Mutating a nanobody against NifS

The target is the nitrogen fixation protein NifS from Enterobacterales, possibly a single domain of it: MSVKKVVLIVKPSPTLGRLVPHGTGGGLFGWYRSGDYLLRLNNRLAAEGIDWQAELDTTESDIEKLIAQNVTLLVCVPGLRFQFYHAEFDKSHIVYLTTMEYAYGDVMPVIRKIREIINKFEA

The binder starts as this nanobody, with each chain numbered sequentially: QLQLVESGGGLVQAGGSMRLSCAASGTISDYIVGWHRQAPGKQRELVAKIDDGRIKYDDSVKGRFTISRDNTKNTVYLQMNSLKVEDTAVYYCAALPLNLLSRKYWGQGTQVTVSS

Predicted starting complex, target first:
Amino acid sequence: MSVKKVVLIVKPSPTLGRLVPHGTGGGLFGWYRSGDYLLRLNNRLAAEGIDWQAELDTTESDIEKLIAQNVTLLVCVPGLRFQFYHAEFDKSHIVYLTTMEYAYGDVMPVIRKIREIINKFEA
Amino acid sequence: QLQLVESGGGLVQAGGSMRLSCAASGTISDYIVGWHRQAPGKQRELVAKIDDGRIKYDDSVKGRFTISRDNTKNTVYLQMNSLKVEDTAVYYCAALPLNLLSRKYWGQGTQVTVSS
Repeated sequence: MSVKKVVLIVKPSPTLGRLVPHGTGGGLFGWYRSGDYLLRLNNRLAAEGIDWQAELDTTESDIEKLIAQNVTLLVCVPGLRFQFYHAEFDKSHIVYLTTMEYAYGDVMPVIRKIREIINKFEA
Repeated sequence: QLQLVESGGGLVQAGGSMRLSCAASGTISDYIVGWHRQAPGKQRELVAKIDDGRIKYDDSVKGRFTISRDNTKNTVYLQMNSLKVEDTAVYYCAALPLNLLSRKYWGQGTQVTVSS
């Protein structure tokens, strides 16, 4: 069984057909805090018994590559927008962190989203 | 577009056994899969699910029902033993991919009727 992936997005999306504001929240703030956020998130996932793993995006915010990698959930650092032009893309699988949530390492928005995704089956 | 086709339903006497099958038109190894049921006049409810290696049963069927899957055949099974009249319902197979293209898929359902 493959481990379900959560991917932290720290760069503006290069998605076709949108204008990306230059110098948004994915800059040095996003980079410096990403390791701490991922550590806290993975520790909390383990504590909750959730067999998913969070990792840093290596696709440079390429939605087609993220879909091809079978990613389960995207977590965007503050100030990013992720454009979605794939007709079947499920936008409920994205968490946009607030500045305070990211700065203070609050992983609960992600945990709640994961629980919502898993519980979709029961509804 | 994933398609799910249930089979194995029908009429059975209380205390009897029945096995439901759900054939998927594609690979479901990374999906949450399982069964719901809807009794007359009631809301659809979870019966059993498999999420990776984790199985969950509704309390009303624990010990009597067994869910399993065969990923090489893309098929999900529900073995129902010690059937009770209250198990009478339409049983639906369901599958939920855990990816960015997620949507829940349903079969058309198969009737299970348990007579006293």

All structures and effects on binding here are computed estimates, and none has been measured.

Problem: What happens when we mutate the binder's Gly53 to Asp, in CDR2?

Solution: Predicted binding is about the same, so the parent sequence stays. Neither residue makes lasting contact with the target.

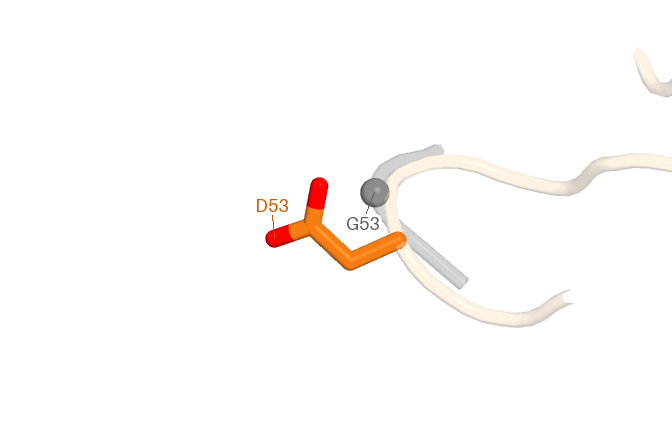
Gly53 to Asp has no target residue near enough to draw; close-ups show old side chains in gray, new ones in orange and target residues in blue. Dashes in these pictures mark polar contacts in a single prediction; a bond that most other predictions lack is treated as absent in the text.

Problem: How does a charge reversal in CDR2, Asp51 to Lys, fare?

Solution: It gives a large predicted loss and is dropped. The aspartate only grazes target Ile118, and the mutant cannot be placed reliably. Repulsion from the target's nearby Lys4 is one possible cause.

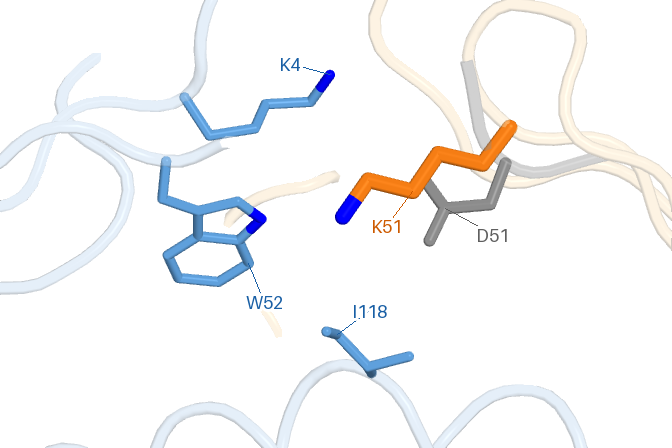
Asp51 to Lys is overlaid on the earlier pose, beside target Lys4, Trp52 and Ile118.

Problem: What about Pro97 to Lys together with Lys104 to Arg, both in CDR3?

Solution: This mutant is predicted to bind far more tightly and becomes the parent sequence. Lys97 brushes target Asn70, where proline had no stable contact. Arg104, like the lysine, rests on target Phe121 and hydrogen-bonds to the backbone of Lys120, Phe121 and Ala123. Elsewhere, binder Asp51 gains a salt bridge to target Lys4, and binder Leu98 meets His93 and Ile117. Binder Asp52 escapes the like charge of target Asp51, although Asp30 loses its hydrogen bond to target Ser2. The binder may settle differently as a whole, but neither mutation can be credited alone.

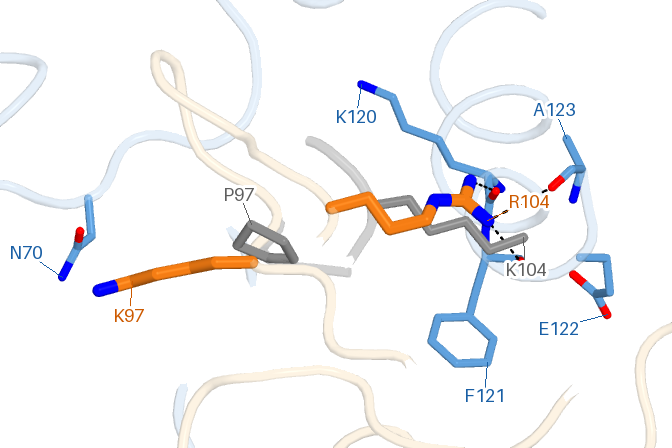
Pro97 to Lys and Lys104 to Arg appear with target Asn70 and Lys120 through Ala123.

Problem: What follows from Asn99 to His, in CDR3?

Solution: Much weaker binding is predicted, so Asn99 remains. Asparagine hydrogen-bonds to target Asn70 and, through its backbone, to His93. Histidine makes neither bond and only skims the surface, perhaps because its ring is too bulky.

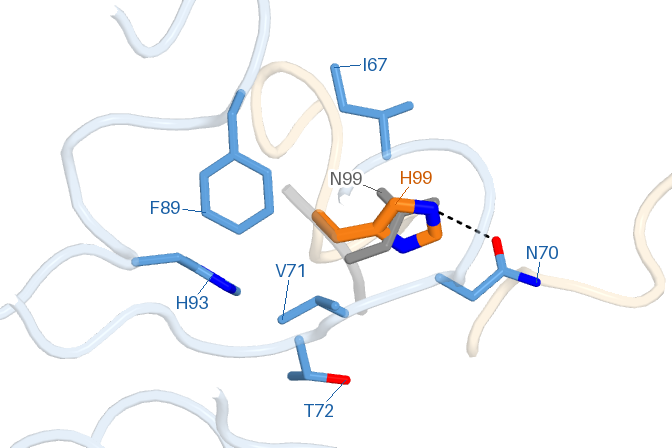
Asn99 to His is shown among target Ile67, Asn70, Thr72 and His93.

Problem: Suppose CDR2 takes both Lys49 to Thr and Asp52 to Tyr. What then?

Solution: The pair badly underperforms in silico and is discarded. In the parent sequence, Lys49 lies against target Phe121 and forms a salt bridge with Glu122, while Asp52 touches target Met1. The mutant has no dependable pose. Losing the salt bridge could matter, but so could adding the tyrosine.

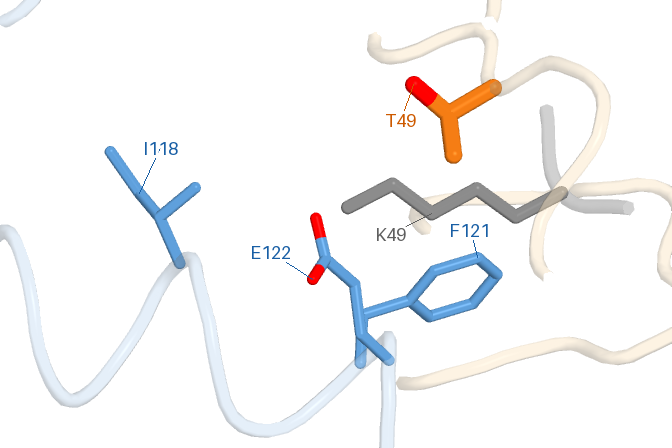
Lys49 to Thr is shown with target Ile118, Phe121 and Glu122.

Problem: How does Ser102 to Asn, in CDR3, compare?

Solution: It is predicted to bind more weakly, and serine stays. Ser102 contacts target His93 and hydrogen-bonds to Lys120, whereas asparagine leans on Asp90 instead. Binder Leu98 also loses His93. The small hydroxyl group seems to fit this spot better than an amide.

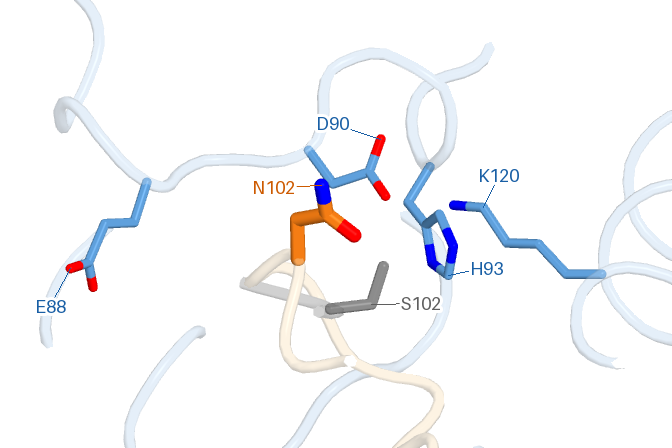
Ser102 to Asn appears beside target Glu88, Asp90, His93 and Lys120.

Problem: What does Ile32 to Val do in CDR1?

Solution: It brings a predicted gain and joins the parent sequence. Both side chains touch target Phe121. Binder Lys49 gains a hydrogen bond to the backbone of target Ile118, while Arg103 loses contact with target Glu88 and Arg104 its bond to Ala123. Being one carbon smaller, valine may let the target's final helix sit more snugly.

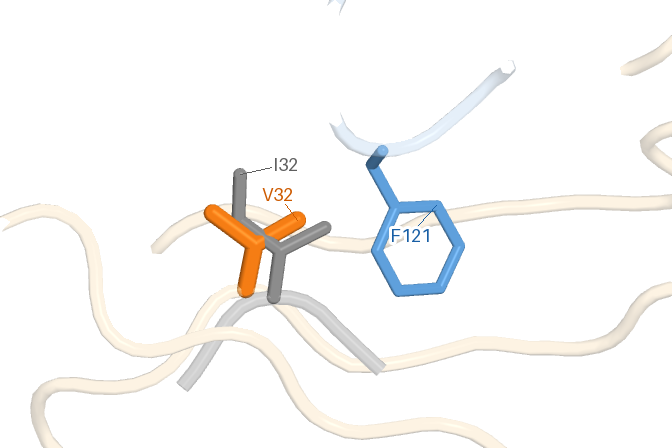
Ile32 to Val is shown against target Phe121.

Problem: How does Gly53 to Asp behave in this parent sequence?

Solution: Again the prediction hardly moves, and glycine is retained. This CDR2 position still has no steady partner on the target.

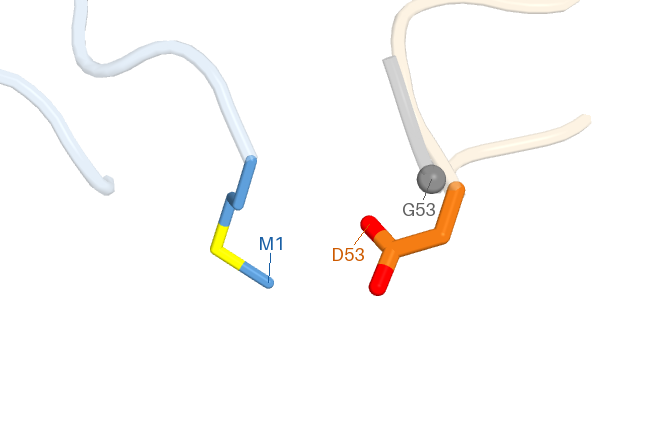
Gly53 to Asp is drawn with target Met1.

Problem: What comes of pairing Ala94 to Leu with Leu96 to Lys, in CDR3?

Solution: The predicted loss is large, and neither is kept. Both original residues sit against target Phe121, with Leu96 also reaching Lys120, but the mutant's placement is uncertain. Crowding the ring at position 94 or burying a charge at 96 could each be responsible.

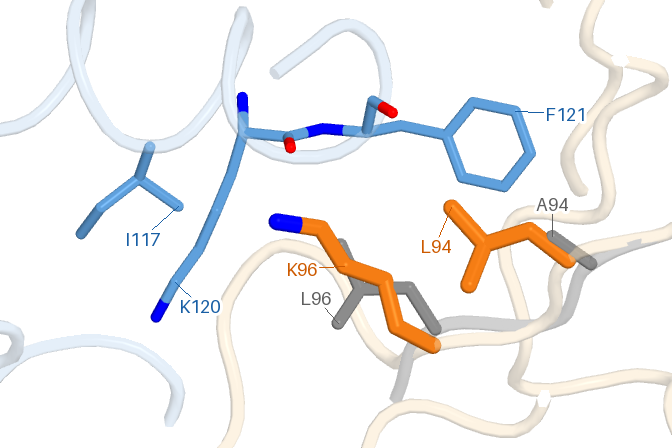
Ala94 to Leu and Leu96 to Lys are overlaid on the earlier pose, with target Ile117, Lys120 and Phe121.

Problem: And Val32 to Pro, in CDR1?

Solution: The mutant is expected to bind far more weakly, so valine stays. Proline still touches target Phe121, but binder Arg54 loses its salt bridge to target Asp51, and binder Asp52 and Leu98 leave Met1 and Lys120, respectively. Proline restricts the backbone and lacks an amide hydrogen, which may disturb the neighbouring loops.

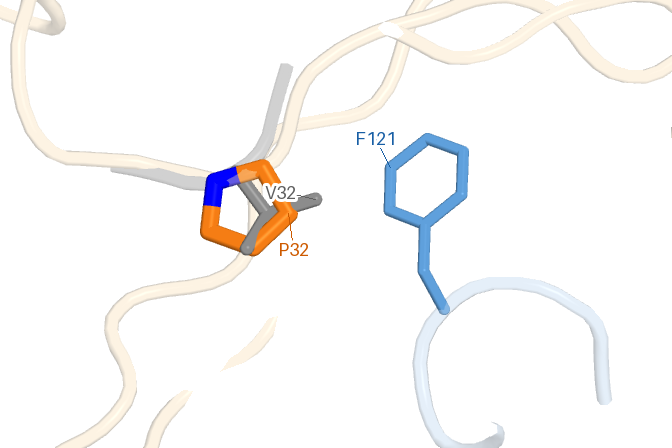
Val32 to Pro appears next to target Phe121.

Problem: What is the effect of Asn99 to Asp, in CDR3?

Solution: It outperforms the parent sequence in silico and is carried forward. Aspartate keeps the contact with target Asn70 and the backbone bond to His93, though not the hydrogen bond to Asn70. Binder Leu100 gains target Leu73, while Leu98 loses Lys120. A side chain of similar size probably preserves the loop's fit, but the contacts do not clearly explain the gain.

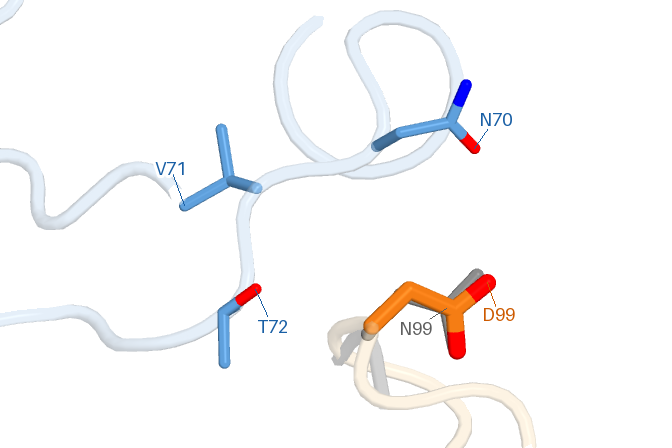
Asn99 to Asp is shown with target Asn70, Val71 and Thr72.

Problem: How do Leu100 to Met and Leu101 to Tyr fare together in CDR3?

Solution: They bring a large predicted loss, and both leucines remain. Leu100 nestles among target Leu66, Ile67, Val71, Leu73, Leu74 and Phe89, its backbone bonded to those of Val71 and Asp90. Methionine retains only Ile67, Phe89 and the Asp90 bond. Tyr101 adds hydrogen bonds with target Glu88 and Lys120 but gives up Ile67. Poorer hydrophobic packing is a likely cause, though the two mutations cannot be separated.

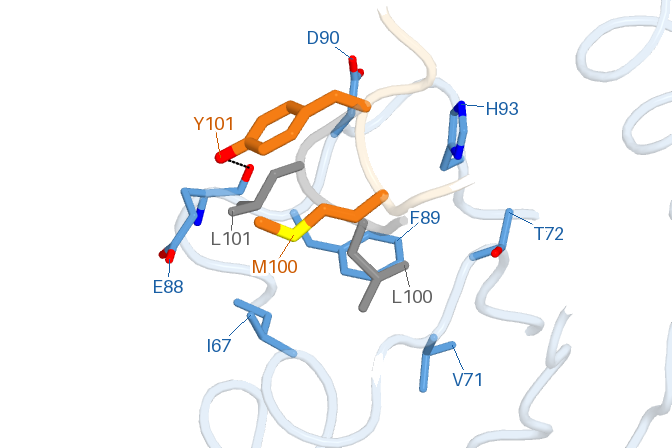
Leu100 to Met and Leu101 to Tyr appear among target Ile67, Val71, Glu88, Phe89 and Asp90.

Problem: What if we change Gly34 to Asp, in CDR1?

Solution: Predicted binding falls sharply, and the mutation is set aside. Glycine lies just within reach of target Phe121, and no reliable pose emerges with aspartate. There is probably little room for a charged side chain beside that ring.

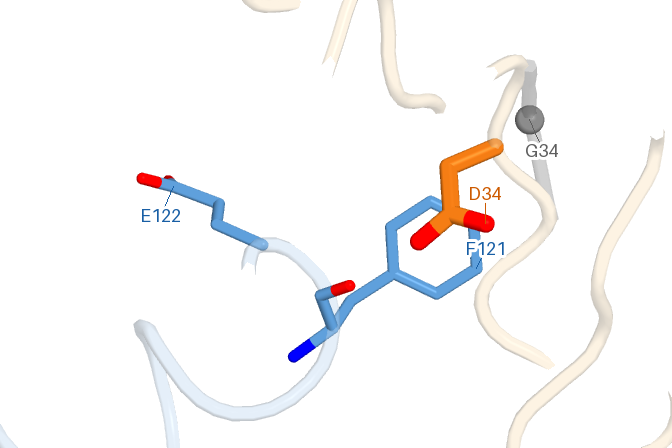
Gly34 to Asp is overlaid on the earlier pose, near target Phe121 and Glu122.

Problem: Where do Leu101 to His and Arg103 to Ile, both in CDR3, take us?

Solution: This mutant is predicted to bind much more weakly and is not kept. Leu101 touches target Ile67 and Glu88, and Arg103 forms a salt bridge with Glu88. Neither replacement holds on to the target, so the loss may reflect the missing nonpolar contact, the missing charge pair or both.

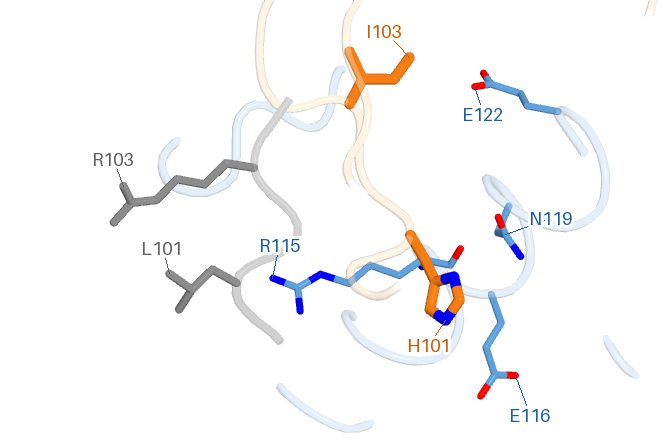
Leu101 to His and Arg103 to Ile are shown with the old binder overlaid on the new pose, near target Arg115, Glu116, Asn119 and Glu122.

Problem: What should we expect from Ala95 to Leu, in CDR3?

Solution: The two are about level in silico, so alanine stays. Either residue only grazes target Phe121, suggesting that this side chain points away from it. A new salt bridge from binder Asp52 to target Lys4 brings no evident benefit.

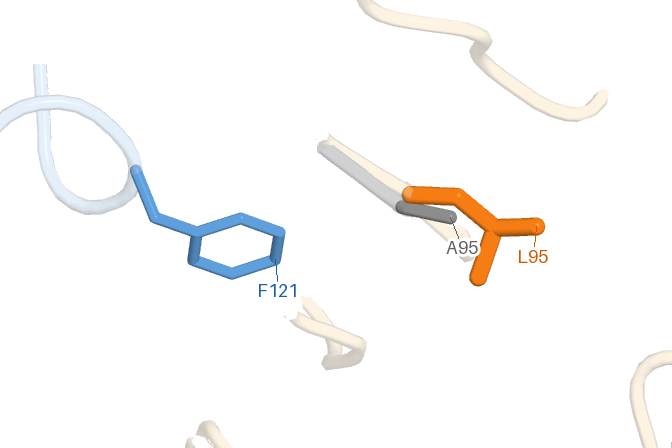
Ala95 to Leu is drawn with target Phe121.

Problem: How does CDR3 respond to Asp99 to Tyr?

Solution: A large predicted loss leaves aspartate in place. Tyrosine still meets target Asn70, but the backbone bond to His93 disappears. Binder Leu100 also loses target Leu73, and Arg103 its salt bridge to Glu88. As with histidine, a ring here seems to push the loop out of position.

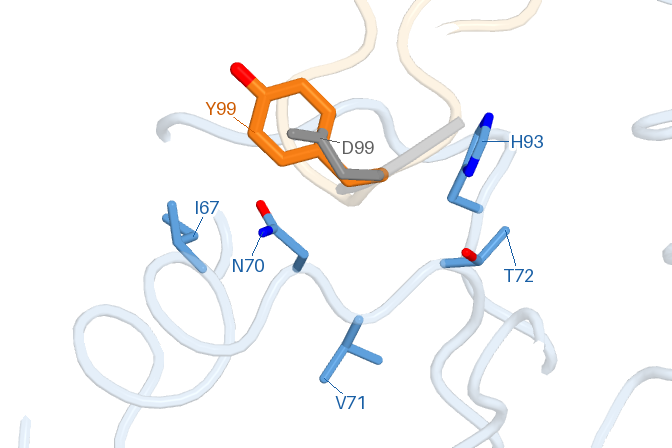
Asp99 to Tyr appears among target Ile67, Asn70, Thr72 and His93.

Problem: What results from Arg104 to Val, in CDR3?

Solution: The mutant underperforms by a wide margin in silico, and arginine is retained. Arg104 lies against target Phe121 and hydrogen-bonds to the backbone of Lys120 and Phe121. Valine is short and has no side-chain donor, so it scarcely reaches the ring and makes neither bond, which plausibly explains the loss.

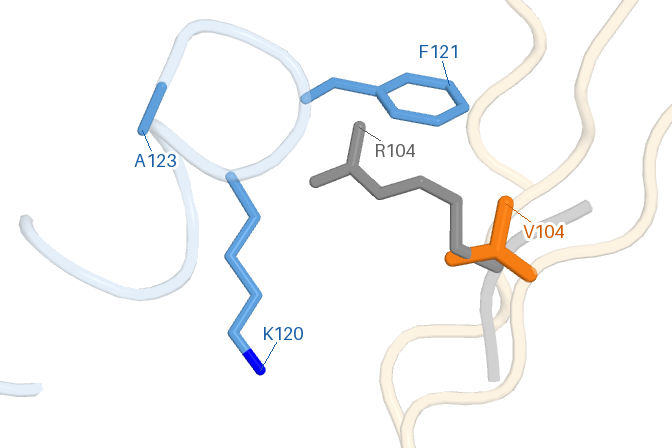
Arg104 to Val is shown with target Lys120, Phe121 and Ala123.

Problem: What does Leu100 to Arg do in CDR3?

Solution: Far weaker binding is predicted, so leucine stays. Arginine finds a salt bridge with target Glu88 but abandons Leu66, Val71, Leu73 and Leu74, along with the backbone bond to Val71. The new charge pair apparently cannot make up for leaving that hydrophobic pocket.

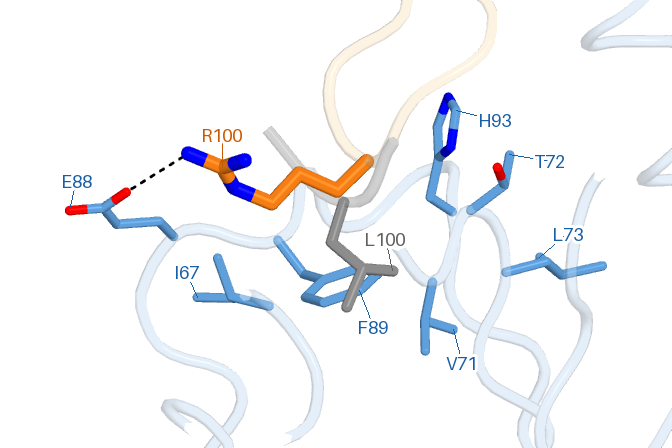
Leu100 to Arg appears among target Ile67, Val71, Leu73, Glu88 and Phe89.

The best design carries Ile32 to Val, Pro97 to Lys, Asn99 to Asp and Lys104 to Arg. Its interface is modelled with confidence, and it is predicted to bind far more tightly than the starting nanobody: QLQLVESGGGLVQAGGSMRLSCAASGTISDYVVGWHRQAPGKQRELVAKIDDGRIKYDDSVKGRFTISRDNTKNTVYLQMNSLKVEDTAVYYCAALKLDLLSRRYWGQGTQVTVSS

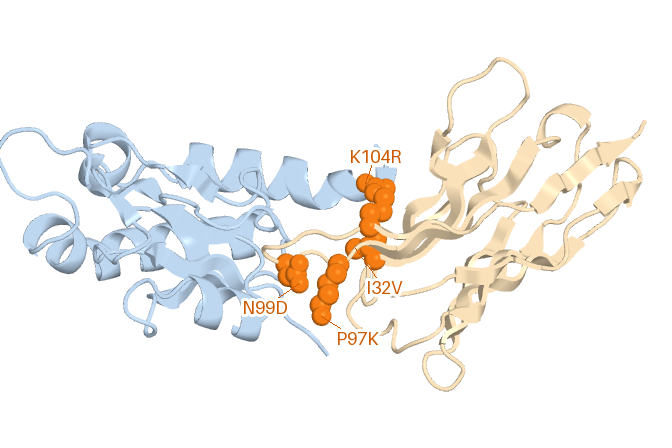
The final complex shows the target in pale blue and the binder in pale orange, with the mutated side chains as orange spheres.

So what does this target want? The predictions favor two hydrophobic anchors. Binder Leu100 fills the pocket around target Ile67, Val71 and Phe89, with Leu101 alongside. The target's Phe121, in turn, is cradled by binder Val32, His36, Leu46, Ala94 and Leu96, with Gly34 apparently leaving it room.

Around these anchors, the predictions favor complementary polar groups. Binder Lys49 and Lys56 pair with target Glu122, Arg103 with target Glu88, Arg54 with target Asp51, and the binder's own Asp51 with target Lys4. Position 104 does best with a long hydrogen-bond donor, 99 with a compact aspartate and 102 with a small serine. The predictions argue against rings at 99, proline at 32, a positive charge at 51, and new charges inside either hydrophobic anchor.